An aspartate in a loop of the target stands out at this site, because the nanobody's framework, CDR1 and CDR3 all meet there. The rest of the site spans strands, neighboring loops and a stretch of helix. The target is a PsbP C-terminal domain-containing protein from Hymenobacter, possibly just one domain of it.

Target sequence: MIRLLCLFLLLLPLGARAQIEPEGPLQWVRLPQYQLQYHVPADWTPVRQITDSSLVVTYFNPDHTLRFVAGKVQNAAARTTPAEALAQLARQYGVTPPPPVPAAYDGVQFLETAGTGRLDGQPQRYQALAAEHRGHLLLVYITGAPEVFVAHQAEVQRILHSMRTYRGRGR

Starting nanobody: EVQLVESGGGLVQPGGSLRLSCAASGGTLFTFPTGWFRQAPGKEREFVAAIIQLFGITAYADSVKGRFTISADNSKNTAYLQMNSLKPEDTAVYYCAKTNYRNNIDWGQGTLVTVSS

Modelled complex:
Amino acid sequence: MIRLLCLFLLLLPLGARAQIEPEGPLQWVRLPQYQLQYHVPADWTPVRQITDSSLVVTYFNPDHTLRFVAGKVQNAAARTTPAEALAQLARQYGVTPPPPVPAAYDGVQFLETAGTGRLDGQPQRYQALAAEHRGHLLLVYITGAPEVFVAHQAEVQRILHSMRTYRGRGR
Amino acid sequence: EVQLVESGGGLVQPGGSLRLSCAASGGTLFTFPTGWFRQAPGKEREFVAAIIQLFGITAYADSVKGRFTISADNSKNTAYLQMNSLKPEDTAVYYCAKTNYRNNIDWGQGTLVTVSS
């Protein structure tokens, strides 16, 4: 089973790994094309969705009940906005897209939504952020069973709201 | 429960084309990596192609790049594999696969593609 996930996705993106493991239970996950980084618990493990690690990262908590996903939306739609990306995500859960709420993290302007619906016939809750930053459309979300999500709500908030810019070379 | 049903396999001559379909029920393809694997007689199952519709991302095995195209139609909850310039070494059972919300794989039953004169 795990080997088939490796066949779907390249597991070890160089750009997505934390450069320095923080003291205690957290690690930095960097998105170099955005010059953004997130604090993710150190015991969450990455699963790559495709071979190009700079585009999308996925991390699971140890029992695979919560999933952190962050990446660049590459849809060909010429006018996909942060609000539209959040609405597309909500519709996949069968949720009427709620009005997004503005949120700023380290000077970057996001739109934020949350919802509870179904994926694969199973109840699933999500909380998501989207922004246009450095000419790219970013989508970031955490999702899982509603009871797990509620039990870990403080952790979910810390991860999603941990975003920081960093200075790097290039754009 | 998620079910994946493949169709479109068959016998085709070298250089020909086939289009495989994978229709999903009881689950969604859009947000999850979805793709195709194949298993030739006496070989291990190998990756062919994958798509993540939400991010607009595709990936291909080197052996099929430029010949195969993966796509999906979200309104039909269906993924497709267009196979052009088929070769005898493409002969295999083709399986549709989808990761699920727990990071496990849901598999289809498979569809046979035979490429021979």

All structures and binding effects described here are computed, and none is measured. Residues are numbered sequentially along each chain, without an antibody numbering scheme. Each mutant is compared with the reference, the best design up to that point, beginning with the starting nanobody.

## Mutant 1: T31G, Q53E and I57N

The binder's Thr31 rests on target Gln92, its Ile57 lies against target Val56, and its Gln53 has no consistent partner. With T31G, Q53E and I57N, the mutant ranks lower and is dropped.

Asn57 keeps the Val56 contact and hydrogen-bonds to target Thr51, but Gly31 hardly reaches the target, and binder Thr28 loses its hydrogen bond to Gln92. A looser CDR1 may be responsible, though the replacements cannot be separated.

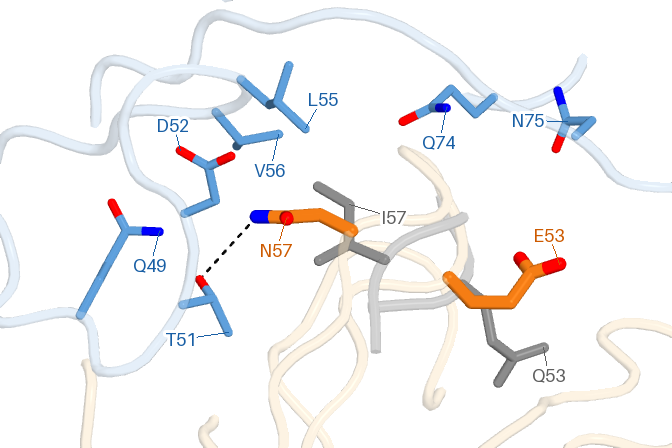
I57N and Q53E near target Thr51 and Val56, with old side chains in gray, new ones in orange and target residues in blue. Throughout, dashed lines are the polar contacts of just the one model drawn; the text counts only contacts that most of the models share.

## Mutant 2: I52Y

I52Y replaces a CDR2 isoleucine that touches target Ile50. The change is predicted to stabilize the complex, and this mutant becomes the reference.

Tyr52 lies against target Val56, while the binder's framework residue Phe47 picks up Ile50. The gain plausibly comes from this rearranged hydrophobic packing.

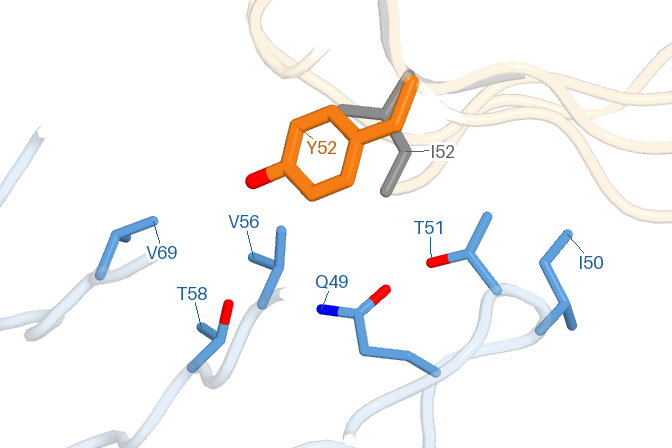
I52Y with target Ile50, Thr51 and Val56.

## Mutant 3: Y52H, L54K and R102K

Y52H alters the ring on target Val56, L54K replaces a leucine against target Leu139 and Tyr141, and R102K changes an arginine that grazes target Phe60 and His64. The mutant ranks far lower, so the reference stands.

No reliable pose emerges from which to read new contacts. Putting a charged lysine on a hydrophobic patch is one likely cost.

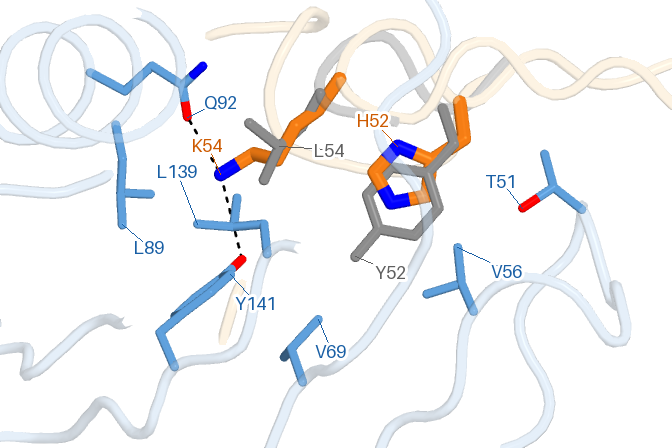
L54K and Y52H with target Val56, Leu139 and Tyr141.

## Mutant 4: F55M

Binder Phe55 sits among target Val56, Val69, Ala70, Gly71, Val73 and Leu139, and its backbone hydrogen-bonds to that of target Gln74. F55M is predicted to destabilize the complex severely and is discarded.

The binder can no longer be placed with confidence. Methionine is also hydrophobic, so shape probably matters: a flat ring can cover the space over a glycine in a way that a flexible chain may not.

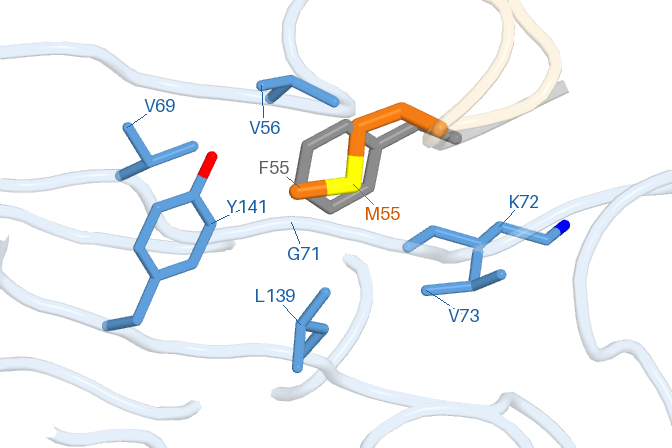
F55M with target Val56, Val69, Gly71 and Leu139.

## Mutant 5: Y52F and N103R

Y52F removes the hydroxyl from the ring on target Val56, and N103R lengthens a CDR3 residue touching target Val47 and Phe60. The ranking is essentially unchanged, and neither is kept.

Phe52 contacts target Val56 and Val69, while Arg103 adds hydrogen bonds to target Thr45 and the Pro46 backbone. Such bonds may only repay the cost of shedding water and immobilizing a long side chain.

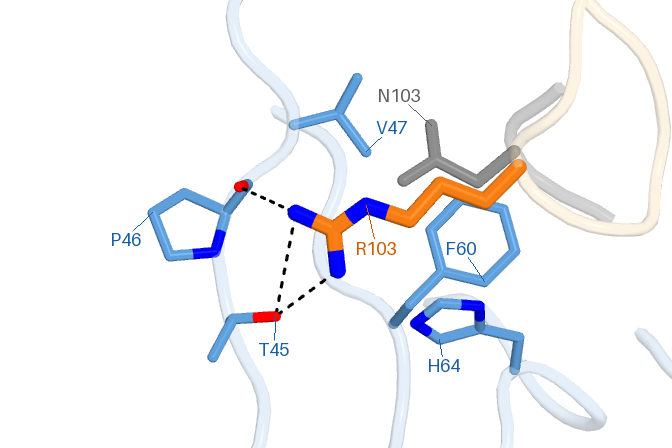
N103R with target Thr45, Pro46, Val47 and Phe60.

## Mutant 6: F30I and Y101Q

Binder Phe30 leans on the target helix at Gln88 and Gln92, and binder Tyr101 on target Asp120 and Gln122. Together, F30I and Y101Q are expected neither to help nor to hurt, leaving the reference in place.

Ile30 retains only Gln92. Gln101 hydrogen-bonds to target Arg67 and the Thr143 backbone, so new polar contacts may be balancing lost packing.

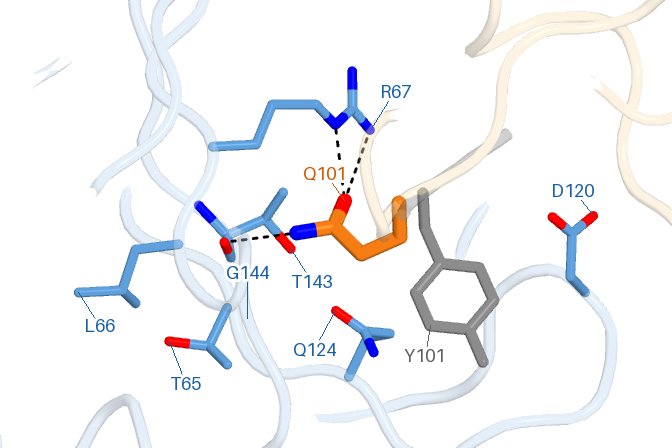
Y101Q with target Arg67, Asp120, Gln124 and Thr143.

## Mutant 7: T31I and Y101I

T31I replaces the threonine on target Gln92, and Y101I the tyrosine on target Asp120 and Gln122. This mutant is predicted to bind more tightly, and both replacements enter the reference.

Each isoleucine reaches target Leu119, and the backbone of Ile101 hydrogen-bonds to target Arg67. Covering that leucine with nonpolar side chains is a plausible benefit, although neither replacement can be credited alone.

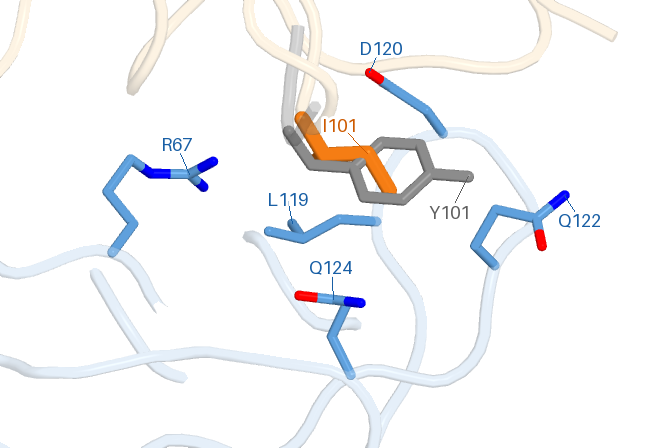
Y101I with target Arg67, Leu119 and Gln122.

## Mutant 8: F32D, G56R and N103G

Binder Phe32 only brushes target Arg67, Leu119 and Asp120, and binder Gly56 just reaches target Gln74. Binder Asn103 rests on target Val47 and Phe60. The combination of F32D, G56R and N103G is superior by the score and becomes the reference.

Asp32 forms a salt bridge with Arg67, despite sitting near the negative Asp120. Arg56 lies along target Val73 and Gln74 and hydrogen-bonds to Asn75 and Thr80. These gains at underused positions probably outweigh the packing that Gly103 gives up.

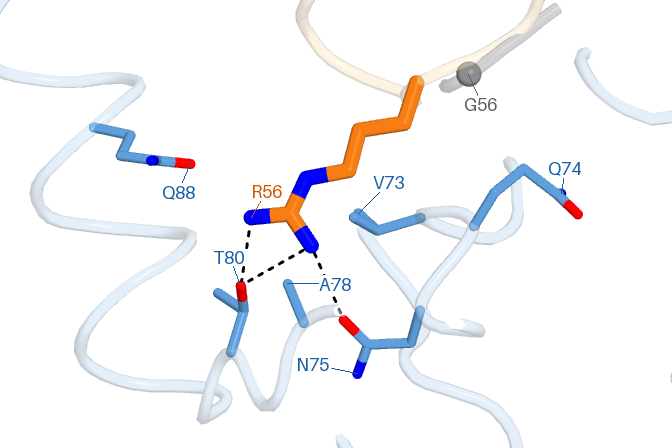
G56R with target Val73, Gln74, Asn75 and Thr80.

## Mutant 9: R56K

R56K shortens the side chain that meets target Val73, Gln74, Asn75 and Thr80 while preserving its charge. The mutant ranks about level, and arginine stays.

Lys56 retains the packing and the bond to Thr80 but loses the bond to Asn75, which therefore seems dispensable.

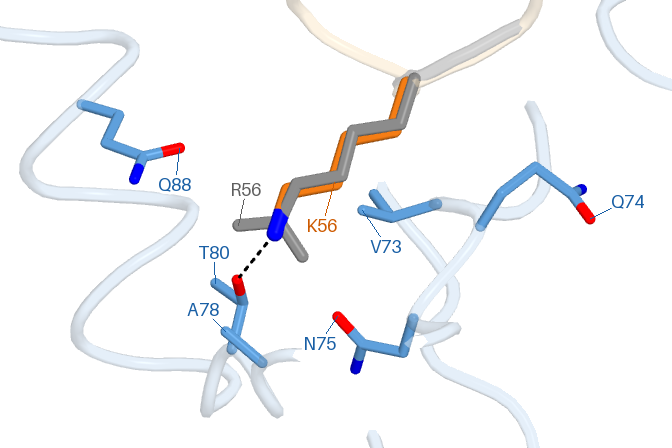
R56K with target Gln74, Asn75 and Thr80.

## Mutant 10: Y52Q and L54Y

Binder Tyr52 now touches target Thr51 and Val56, and binder Leu54 touches target Leu89, Leu139 and Tyr141. Predicted binding hardly moves with Y52Q and L54Y, so neither is adopted.

Gln52 makes only faint contact, whereas Tyr54 keeps the leucine's partners and hydrogen-bonds to the backbone of target Ala85. A gain at one position may offset a loss at the other, or both effects may be small.

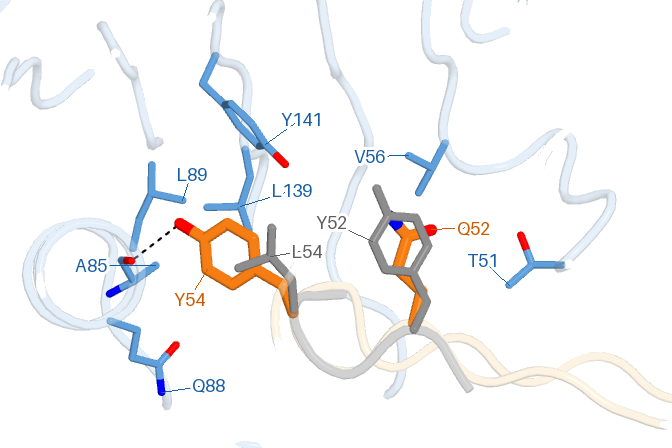
L54Y and Y52Q with target Val56, Ala85, Leu89 and Tyr141.

## Mutant 11: G27S, G35R and Y52R

G27S and G35R add side chains where glycines skim target Asp120 and Ile50, respectively, and Y52R replaces the ring on target Thr51 and Val56. The set is expected to hurt badly and is rejected.

The binder shifts, none of the new residues finds a lasting partner, and binder Thr28 loses its hydrogen bonds to target Gln92 and Asp120. Bulky, charged arginines probably fit poorly against this largely nonpolar surface.

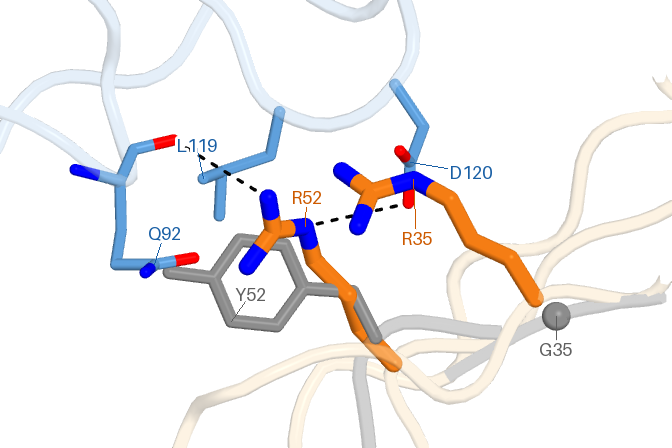
Y52R and G35R, with the old binder laid onto the new pose and target Gln92, Leu119 and Asp120 drawn.

## Mutant 12: I57V

I57V trims a carbon from the side chain against target Leu55 and Gln74. By the score the two designs are about equal, and isoleucine is retained.

Val57 touches the same residues, suggesting that the smaller branched side chain is enough here.

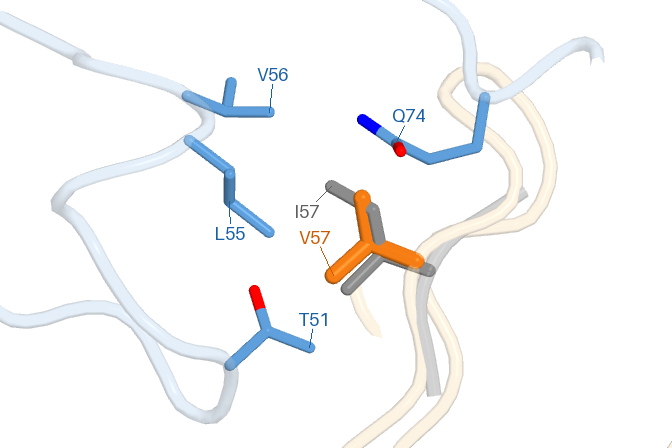
I57V with target Leu55 and Gln74.

## Mutant 13: R56K, I57M and K98R

R56K, at the arginine bonded to target Asn75 and Thr80, is now joined by I57M, beside target Leu55 and Gln74, and K98R, at a salt bridge with target Asp120. The mutant is predicted to bind more weakly and is set aside.

Arg98 preserves the bridge and Met57 adds target Val56, but Lys56 makes neither hydrogen bond. Since R56K alone is neutral, the cost probably lies in the other replacements or in the combination.

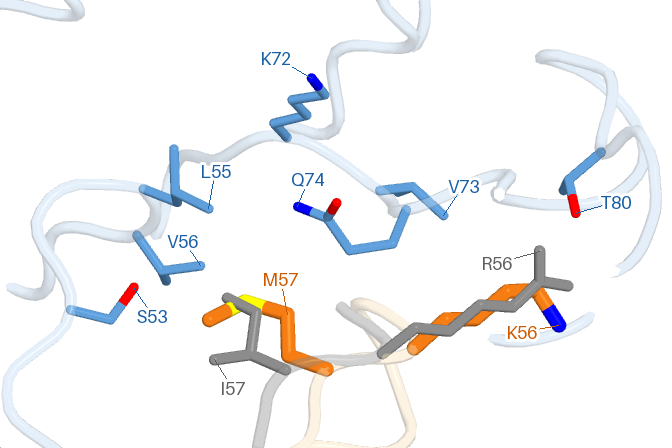
R56K and I57M with target Leu55, Val56, Gln74 and Thr80.

## Mutant 14: F55L and I57E

F55L replaces the ring lying over target Val69, Gly71 and their neighbors, and I57E puts a charge where isoleucine meets target Leu55 and Gln74. The pair is far inferior by the score, and the reference holds.

The new leucine keeps the backbone bond to Gln74 but misses Val69, and Glu57 hydrogen-bonds to target Ser53. Binder Leu54 also loses target Leu89 and Tyr141. Either replacement could be unsettling CDR2.

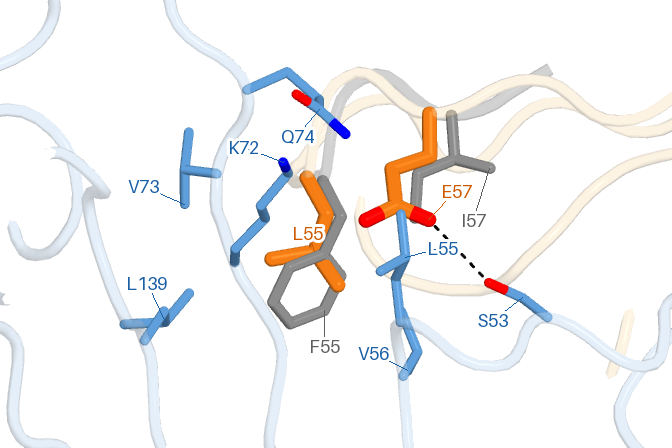
F55L and I57E with target Ser53, Leu55, Val56 and Gln74.

## Mutant 15: F55L

Here F55L is made alone, at the ring contacting target Val56, Val69, Gly71, Lys72, Val73 and Leu139. The mutant ranks far lower and is not kept.

Leucine preserves the backbone bond but no longer reaches Val69 or Lys72. This replacement is thus enough for a large predicted loss without I57E. As with methionine, a nonaromatic side chain seems unable to fill the space the ring occupies.

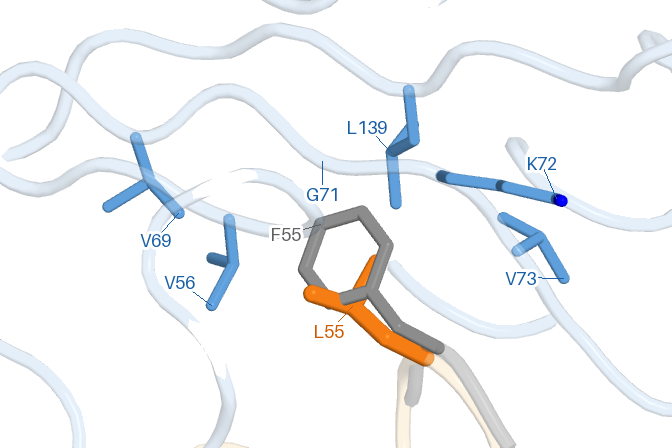
F55L with target Val69, Gly71, Lys72 and Leu139.

## Mutant 16: F30N, P33Y and L54F

F30N removes the ring on target Gln88 and Gln92, and P33Y replaces a proline lightly touching target Gln49, Ile50 and Thr51. L54F enlarges the residue on target Leu89, Leu139 and Tyr141. Together they are predicted to destabilize the complex greatly, and all are dropped.

Asn30 hydrogen-bonds to Gln92 while binder Thr28 loses that bond, and Tyr33 settles against the proline's neighbors. Phe54 leaves Tyr141, and binder Ile31 loses target Leu89 and Tyr93. Disturbed packing along the helix is a possible cause.

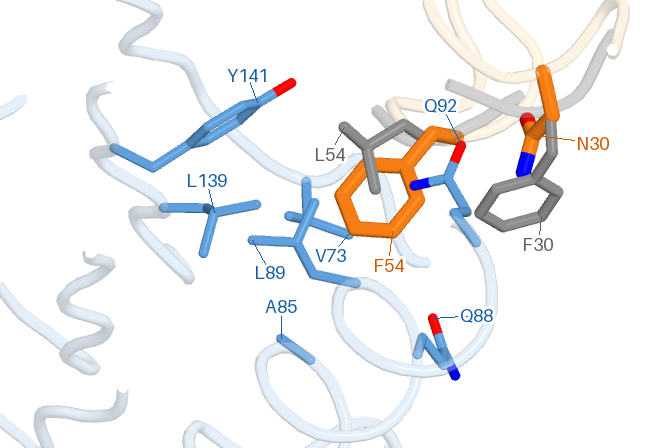
L54F and F30N with target Gln88, Leu89, Gln92 and Tyr141.

## Mutant 17: F30L, P33K and L54Y

F30L, P33K and L54Y alter the same binder residues: the ring on the target helix, the proline near target Ile50, and the leucine on target Leu89, Leu139 and Tyr141. This mutant ranks lower, so the reference is unchanged.

Lys33 and Tyr54 hydrogen-bond to the target backbone at Thr51 and Ala85, respectively. However, Leu30 misses target Gln88, binder Ile31 loses target Tyr93, and binder Phe55 loses target Val73. The new bonds apparently fail to repay the lost packing.

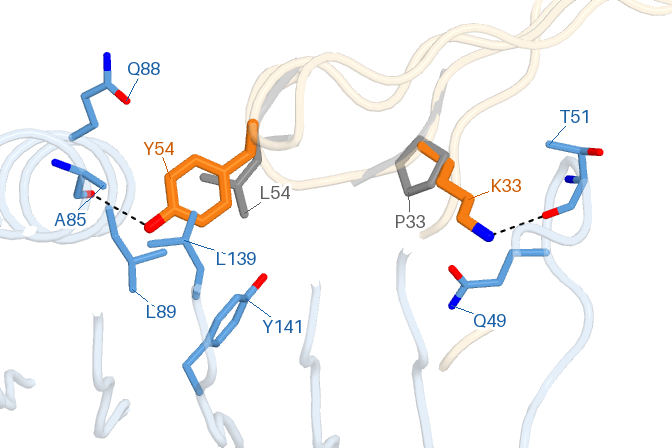
L54Y and P33K with target Thr51, Ala85, Leu89 and Tyr141.

## What the target asks of a binder

The best design overall is mutant 8, which carries T31I, F32D, I52Y, G56R, Y101I and N103G. It ranks far higher than the starting nanobody, and its interface is modelled with confidence.

Final sequence: EVQLVESGGGLVQPGGSLRLSCAASGGTLFIDPTGWFRQAPGKEREFVAAIYQLFRITAYADSVKGRFTISADNSKNTAYLQMNSLKPEDTAVYYCAKTNIRGNIDWGQGTLVTVSS

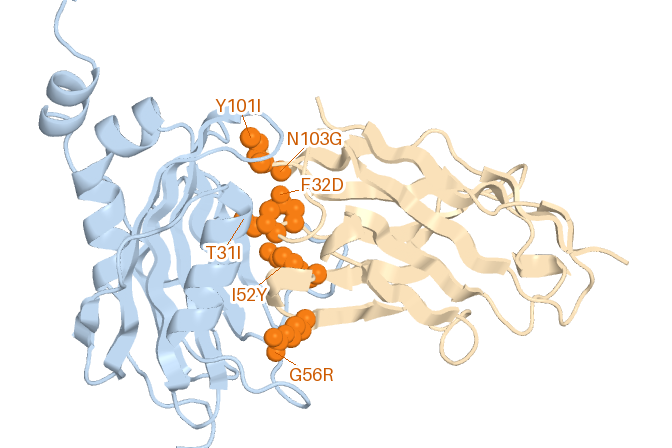
The final complex, with the target in pale blue, the binder in pale orange and side chains that differ from the start as orange spheres.

The predictions most clearly favor phenylalanine at binder position 55, over the target strands around Val69 and Gly71. Around it in CDR2, they favor tyrosine at 52, leucine at 54, arginine or lysine at 56, and isoleucine or valine at 57. Phenylalanine at 52, or glutamine there with tyrosine at 54, is tolerated in the combinations tried.

Elsewhere they favor isoleucines at binder positions 31 and 101 against target Leu119, and aspartate at 32 facing target Arg67, though this evidence comes from grouped replacements. Binder Thr28 and Lys98 hold target Asp120, while binder Phe30 covers part of the helix.

The predictions argue against replacing the ring at binder position 55, even with leucine or methionine. Less directly, they disfavor positive charges at 33, 35, 52 and 54, and hydrogen bonds gained at the expense of existing packing.